Designing a minibinder for a Leifsonia DUF3562 protein

A phenylalanine on one of the target's helices sits at the center of this binding site. Around it lie a leucine and a loop carrying proline and valine, with a histidine and several charged residues farther out. The target is a DUF3562 domain-containing protein from Leifsonia, possibly just one domain of it, and the binder is a 90-residue helical miniprotein.

Target sequence: MVAPPGEKADEEVAIGHAVDRLAERFPAVPRDRIIDLVHQRHLEYTGAPVRDFIPVLIEHDVKRELLADVEPQA

Starting binder: SPEEEEEERYLRKFLRGMRRLAREDPEMADDARRIRRTIRESPRVRRAARAAAKKAYEKADPDNEEHVIAVVKQLVRVVIATIDDIKEEQ

Modelled complex:
Amino acid sequence: MVAPPGEKADEEVAIGHAVDRLAERFPAVPRDRIIDLVHQRHLEYTGAPVRDFIPVLIEHDVKRELLADVEPQA
Amino acid sequence: SPEEEEEERYLRKFLRGMRRLAREDPEMADDARRIRRTIRESPRVRRAARAAAKKAYEKADPDNEEHVIAVVKQLVRVVIATIDDIKEEQ
Repeated sequence: MVAPPGEKADEEVAIGHAVDRLAERFPAVPRDRIIDLVHQRHLEYTGAPVRDFIPVLIEHDVKRELLADVEPQA
Repeated sequence: SPEEEEEERYLRKFLRGMRRLAREDPEMADDARRIRRTIRESPRVRRAARAAAKKAYEKADPDNEEHVIAVVKQLVRVVIATIDDIKEEQ
């Protein structure tokens, strides 16, 4: 085990915060759809050499996808 | 401050690496141009890029060129995301 367990837990906490912010920004999108999108993007970073930015990149990627696909909230 | 000077050294290292990669990759060339322009024009983006570069390079394996290239590519994406987020706030 190269990385300490607390470092992985910090990544998961930050991802959870990213989900919360996305849900607040896109209230018309079901939370479990946001969770699925975040999970799919998180899998793309498996094995990435630098992990500190992964939650930021996931949130940004999902936000851009939702902006492209989702109509404004009514 | 000494910490800001260290971060500036990492930022310069990032910008050099980015420029090298951009010469061979047209998609990165557009991102690189945007990054260079925005860092010059926005102290907020510059500070974010400095902090990100230090964090990324502190964990990089300097003897593994493929790893360093991956670090630079990830930093390009991070800085572009920062630029986009700041523009959305405005």

All structures and binding effects here come from computation, not measurement.

The binder meets the site with its third helix (including positions 52 to 59) and its fourth (including 67 to 88). Each candidate carries one or more replacements in the binder and is compared with the parent sequence, the best design up to that point. The parent sequence changes only when a candidate beats it.

1. Is binding stronger or weaker with E88->H? Prediction: weaker. Near the end of helix 4, the binder's E88 forms salt bridges with the target's R25 and K63. Histidine makes no lasting contact, and although other contacts shift too, the missing negative charge is the likely cause.

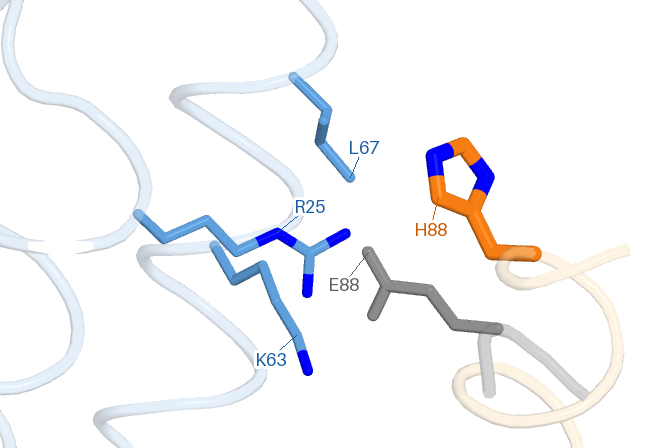
E88->H beside the target's R25, K63 and L67, with the old side chain gray, the new one orange and target residues blue. These views use one predicted model apiece and draw its polar contacts as dashes; the text counts only contacts that most of the models share.

2. Does the L75->H variant lose affinity for the target? Prediction: yes, a great deal. L75, on helix 4, rests against the target's F53. With histidine there, the complex cannot be modelled reliably. A polar ring is probably a poor substitute for leucine at this hydrophobic contact.

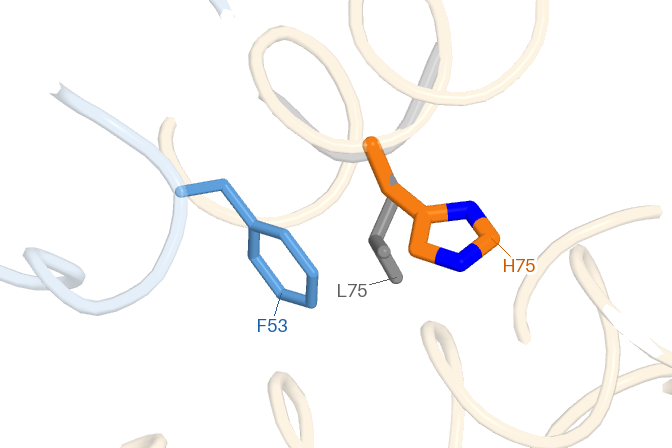
L75->H next to the target's F53.

3. Does the D63->G/R77->K/I86->V variant hold the target more tightly? Prediction: seemingly yes. On helix 4, R77 hydrogen-bonds to the target's Y45 and pairs with its D61, whereas lysine only grazes Y45 and L57. Binder positions 63, in a loop, and 86, on helix 4, stay clear of the target. Meanwhile the binder's K59 gains contact with the target's V50, and V71 and Q74 reach its P49. That closer fit may explain the gain, though no single replacement can be credited. All three enter the parent sequence.

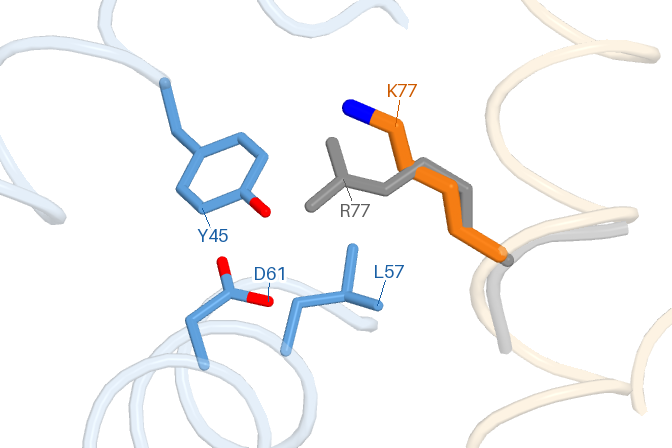
R77->K with the target's Y45, L57 and D61.

4. Does K59->R/V71->A/D85->E reduce binding? Prediction: yes, sharply. Arginine keeps the salt bridge to the target's D52 but leaves its V50, and glutamate keeps the bridge to its K63. Alanine gives up valine's contact with the target's P49 and only skims V50. The binder's Q74 also loses P49, and its E88 loses R25. Thinner cover over the target's loop is one plausible cause.

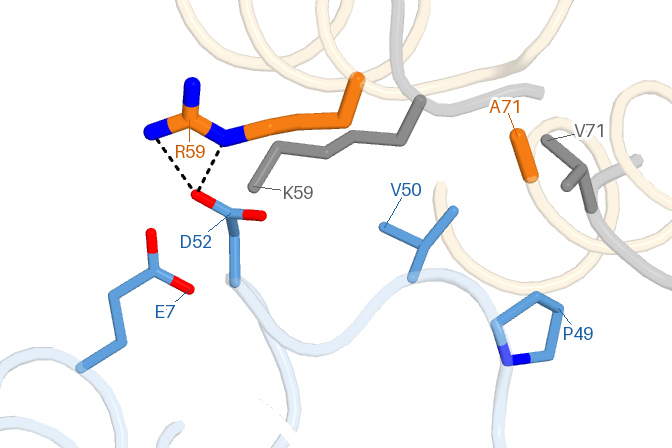
K59->R and V71->A among the target's E7, P49, V50 and D52.

5. Does the binder do better with A52->N? Prediction: yes, it binds better. Alanine and asparagine both lie against the target's F53 from helix 3, so the contacts do not explain the improvement. N52 joins the parent sequence.

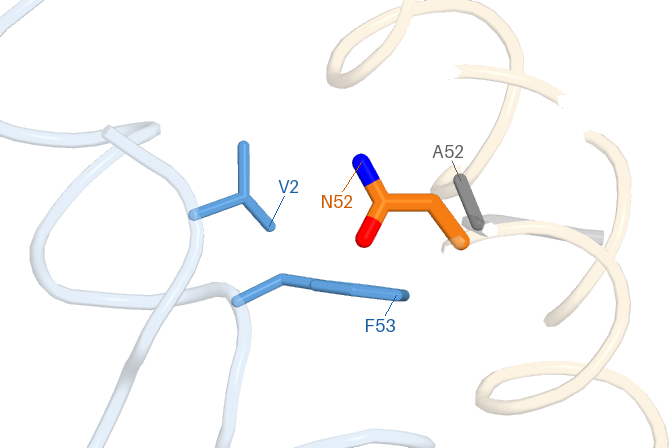
A52->N near the target's V2 and F53.

6. Stronger or weaker: which describes binding with H67->F/A70->F/K77->R? Prediction: much weaker. Binder positions 67 and 70, early in helix 4, already touch the target's P49, and both phenylalanines extend to V50. Arginine restores the bonds to the target's Y45 and D61. Yet the binder's K59, V71 and Q74 lose the loop contacts they gained in candidate 3, so the new contacts may come at the expense of a better fit.

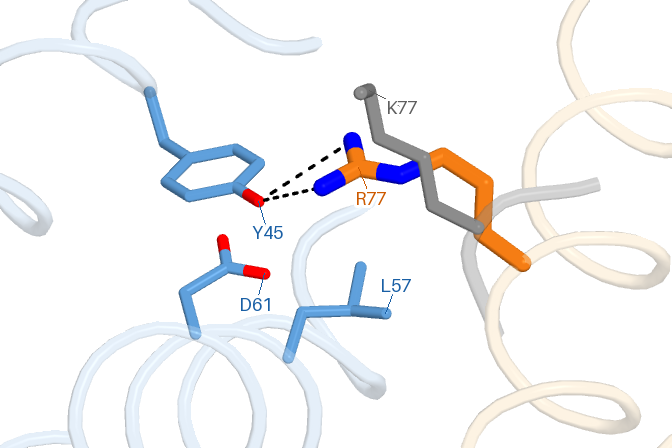
K77->R with the target's Y45, L57 and D61.

7. Is affinity lost with A70->F/Q74->M/E88->Y? Prediction: yes, it drops. The binder's Q74 touches the target's P49, V50, F53 and L57 and hydrogen-bonds to the V50 backbone. Methionine keeps only the V50 and F53 contacts and cannot make that bond. Tyrosine forfeits both salt bridges at 88. F70 adds the target's A48, but the binder's V71 loses P49. Any of these could contribute.

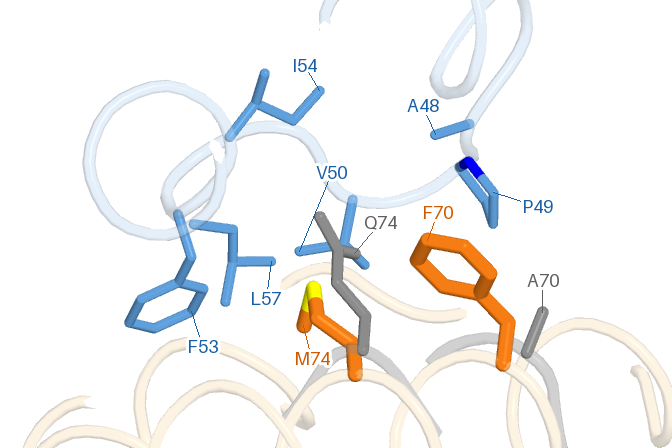
Q74->M and A70->F beside the target's A48, P49, V50, F53, I54 and L57.

8. Does K73->Q tighten the binder's grip? Prediction: seemingly not; it loosens greatly. Neither side chain at this helix 4 position makes lasting contact with the target. Still, the binder's K59 slips off the target's V50, and V71 and Q74 lose P49. The effect appears indirect, and the contacts do not reveal how it arises.

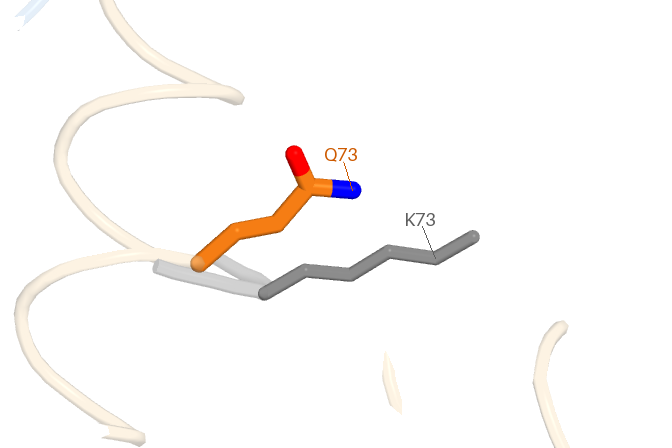
K73->Q, with no target residue close enough to be drawn.

9. Does A56->L/K77->I/E88->Q cut into binding? Prediction: yes, severely, and no dependable bound arrangement emerges. In the parent sequence, A56 on helix 3 meets the target's F53, K77 brushes its Y45 and L57, and E88 pairs with its R25 and K63. Leucine may crowd F53 and glutamine removes a charge, but the three effects cannot be separated.

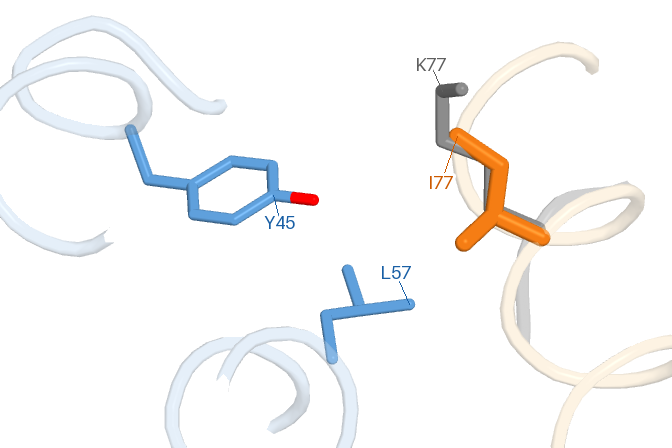
K77->I near the target's Y45 and L57, with the variant laid onto the parent's pose.

10. Is the target bound better with H67->F alone? Prediction: no, far worse. Histidine sits against the target's P49, while phenylalanine moves to V50. The binder's A70 and V71 lose P49, and K59 loses V50. As in candidate 6, the larger, more hydrophobic ring seems to disturb how its neighbors meet the loop.

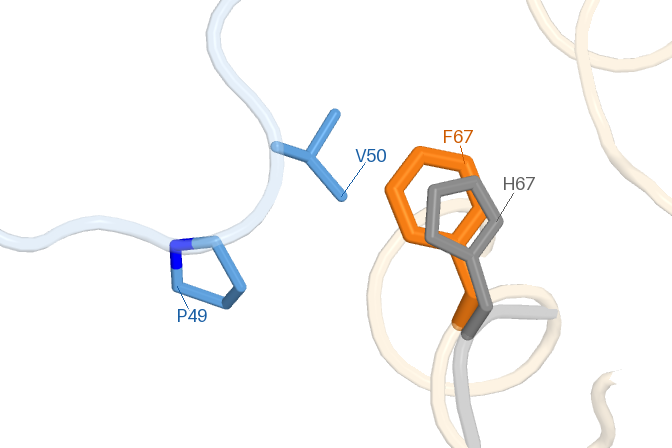
H67->F by the target's P49 and V50, with the old binder laid onto the new pose.

11. Which word fits binding with V71->F, stronger or weaker? Prediction: weaker, by a wide margin. The binder's V71 nestles against the target's P49 and V50, and with phenylalanine its placement becomes uncertain. There is probably too little room for an aromatic ring.

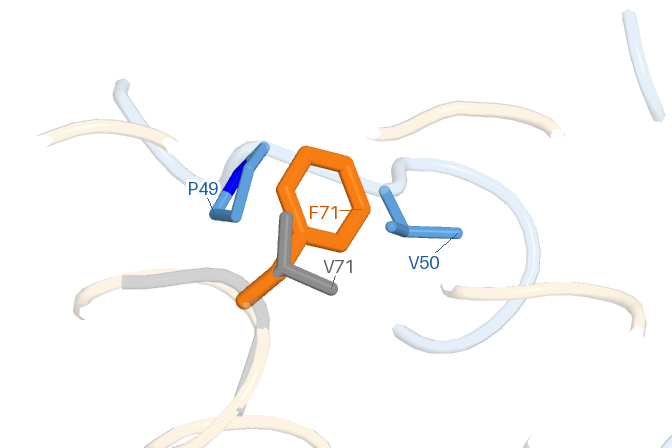
V71->F at the target's P49 and V50, with the variant laid onto the parent's pose.

12. Does the N52->Y/K59->E/V71->T variant give up affinity? Prediction: yes, a lot. Tyrosine still touches the target's F53. Glutamate, however, turns a salt bridge with the target's D52 into a meeting of like charges, and the more polar threonine hardly reaches its P49 and V50. Both changes plausibly hurt, despite a new bridge from the binder's K55 to D52.

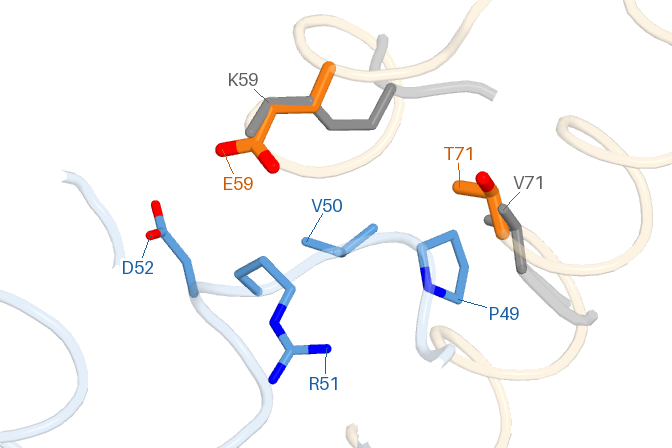
K59->E and V71->T alongside the target's P49, V50, R51 and D52.

13. Does the A70->I variant hold on more firmly? Prediction: seemingly not; its hold is far looser. Isoleucine touches the target's P49 just as alanine does, but the binder's V71 and Q74 lose that proline and K59 loses V50. Extra bulk may prop the helix away from the loop, which would also fit both candidates carrying F70.

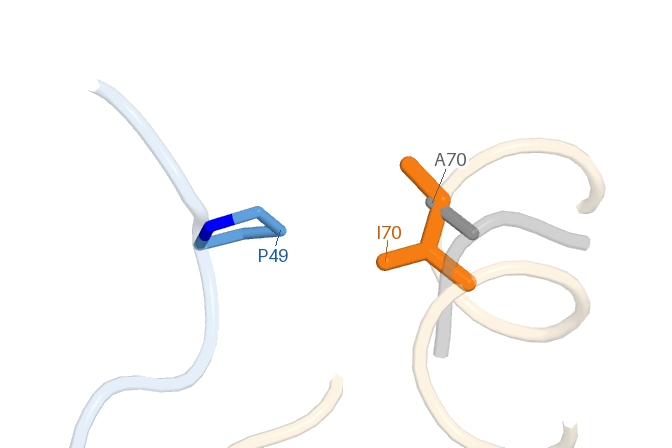
A70->I against the target's P49.

14. Does E88->K reduce binding to the target? Prediction: yes, drastically. The bridges to the target's R25 and K63 vanish, and a positive charge now sits near R25. Repulsion on top of lost attraction may be why this costs more than histidine did.

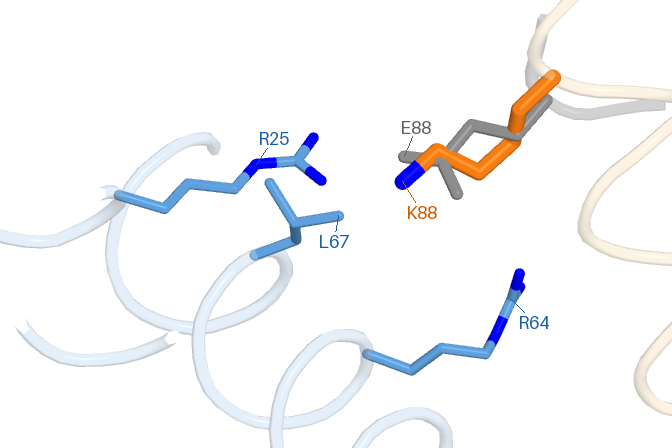
E88->K near the target's R25, R64 and L67, with the old binder laid onto the new pose.

15. Does binding improve with K55->R/V71->T/D84->G? Prediction: no, it is much worse, with no trustworthy model of the complex. In the parent sequence, K55 lies along the target's D52 and F53, V71 covers its P49 and V50, and D84 hydrogen-bonds to its H60. Glycine removes that bond and may destabilize helix 4, while threonine adds polarity at a hydrophobic contact. The blame cannot be apportioned.

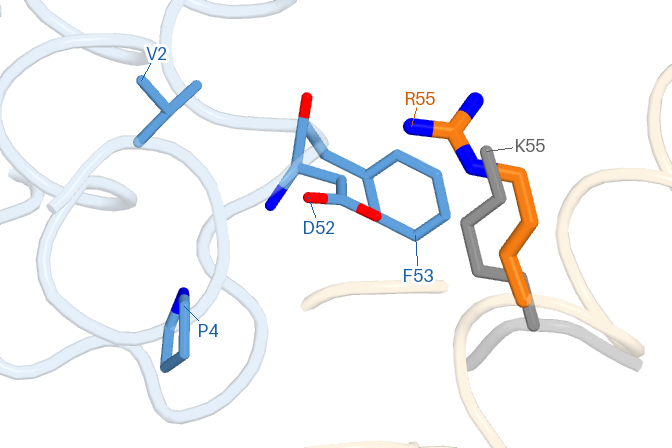
K55->R with the target's V2, P4, D52 and F53.

16. Does D85->N make binding stronger or weaker? Prediction: stronger. Late in helix 4, aspartate forms a salt bridge with the target's K63, which asparagine only brushes. The contacts do not account for the gain, though the binder's E88 also pairs with K63, so a second acid may be unnecessary. N85 is carried into the parent sequence.

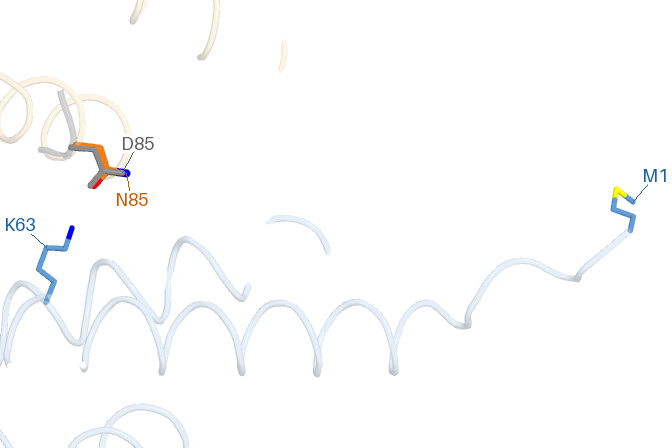
D85->N near the target's M1 and K63.

17. Does A81->P cost affinity? Prediction: yes, heavily. The binder's A81 lies against the target's H60. Proline loses that contact, and the binder adopts a different pose. Lacking a backbone amide hydrogen, proline likely distorts helix 4, which carries most of the interface.

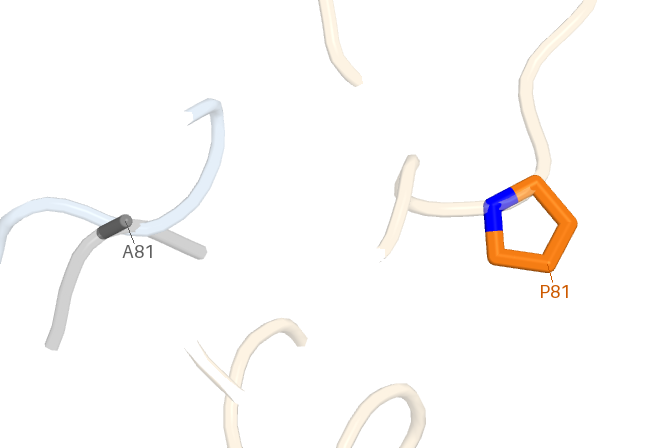
A81->P, with the old binder laid onto the new pose and no target residue close enough to be drawn.

18. Does the K55->Q/H67->Q/E88->D variant grip more tightly? Prediction: seemingly not; it grips far less well. Q55 keeps the target's D52 and F53 and adds a hydrogen bond to D52, and Q67 still touches its P49. But the shorter aspartate bridges only to the target's K63, missing R25, and the binder's V71 and Q74 lose P49. These losses may outweigh the new bond.

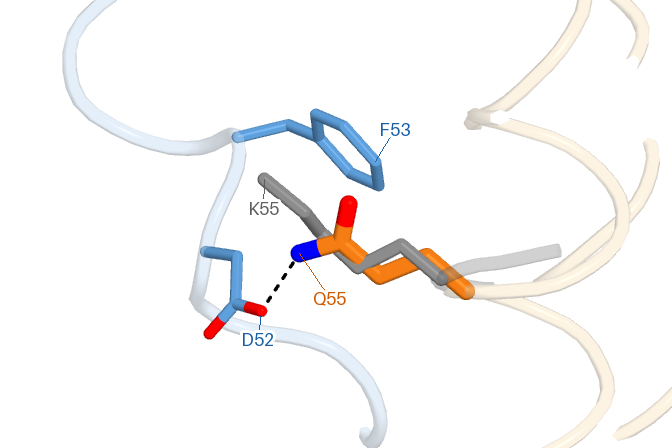
K55->Q beside the target's D52 and F53.

19. Does Q74->L/A81->P/E88->D lower binding? Prediction: yes, steeply, and the binder cannot be placed with any certainty. Leucine cannot make glutamine's bond to the target's V50 backbone, and aspartate shortens the reach toward its R25. Proline was already very damaging alone, so this says little about the other two.

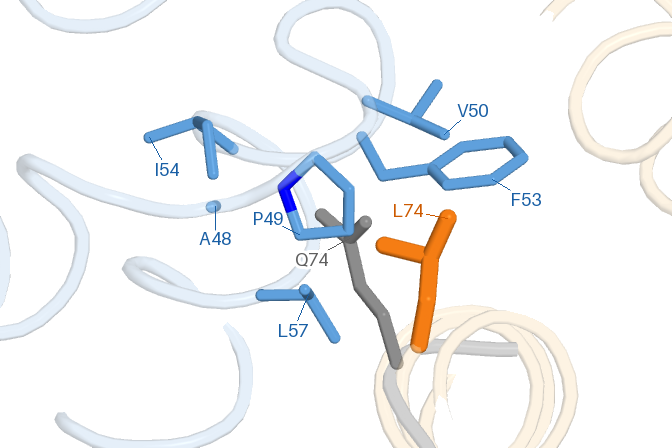
Q74->L among the target's A48, P49, V50, F53, I54 and L57, with the variant laid onto the parent's pose.

The best design overall is candidate 16, which differs from the start by A52->N/D63->G/R77->K/D85->N/I86->V. It is predicted to bind far better than the starting binder, and its interface is modelled with confidence.

Final binder: SPEEEEEERYLRKFLRGMRRLAREDPEMADDARRIRRTIRESPRVRRAARANAKKAYEKADPGNEEHVIAVVKQLVKVVIATIDNVKEEQ

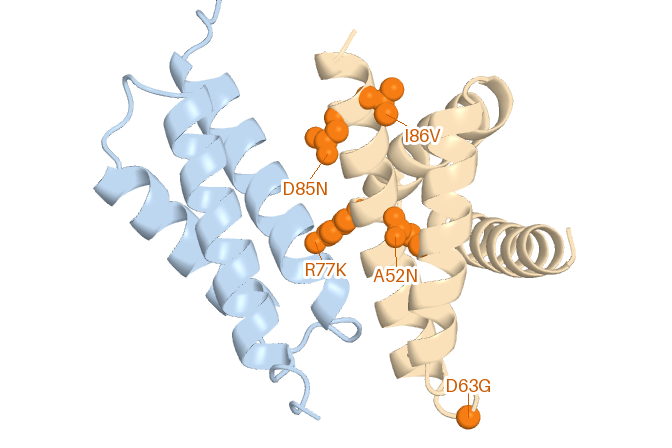
The final complex, with the target pale blue, the binder pale orange and side chains that differ from the start as orange spheres.

So what does this target want? The predictions favor a binder that surrounds the target's F53 with N52, K55, A56, Q74, L75 and V78. Asparagine beats alanine at 52, and leucine far outperforms histidine at 75. Q74 links this patch to the neighboring loop, combining broad contact with a hydrogen bond to the V50 backbone.

At the target's P49 and V50, the models prefer a close fit from modest side chains: histidine at 67, alanine at 70 and valine at 71, with K59 reaching in from helix 3. Every candidate that adds bulk at 67, 70 or 71 fares worse, as do those with alanine or threonine at 71, though these were tested only in combination.

Farther along helix 4, the predictions favor A81 and D84 against the target's H60, and glutamate at 88, long enough to pair with both R25 and K63. Salt bridges are not all worth keeping, since neutral asparagine does better at 85 and the best design does without the one from R77. The things to avoid, by these models, are crowding the loop, putting proline in helix 4, placing like charges beside the target's R25 or D52, and assuming that a binder residue outside the interface, such as K73, is free to change.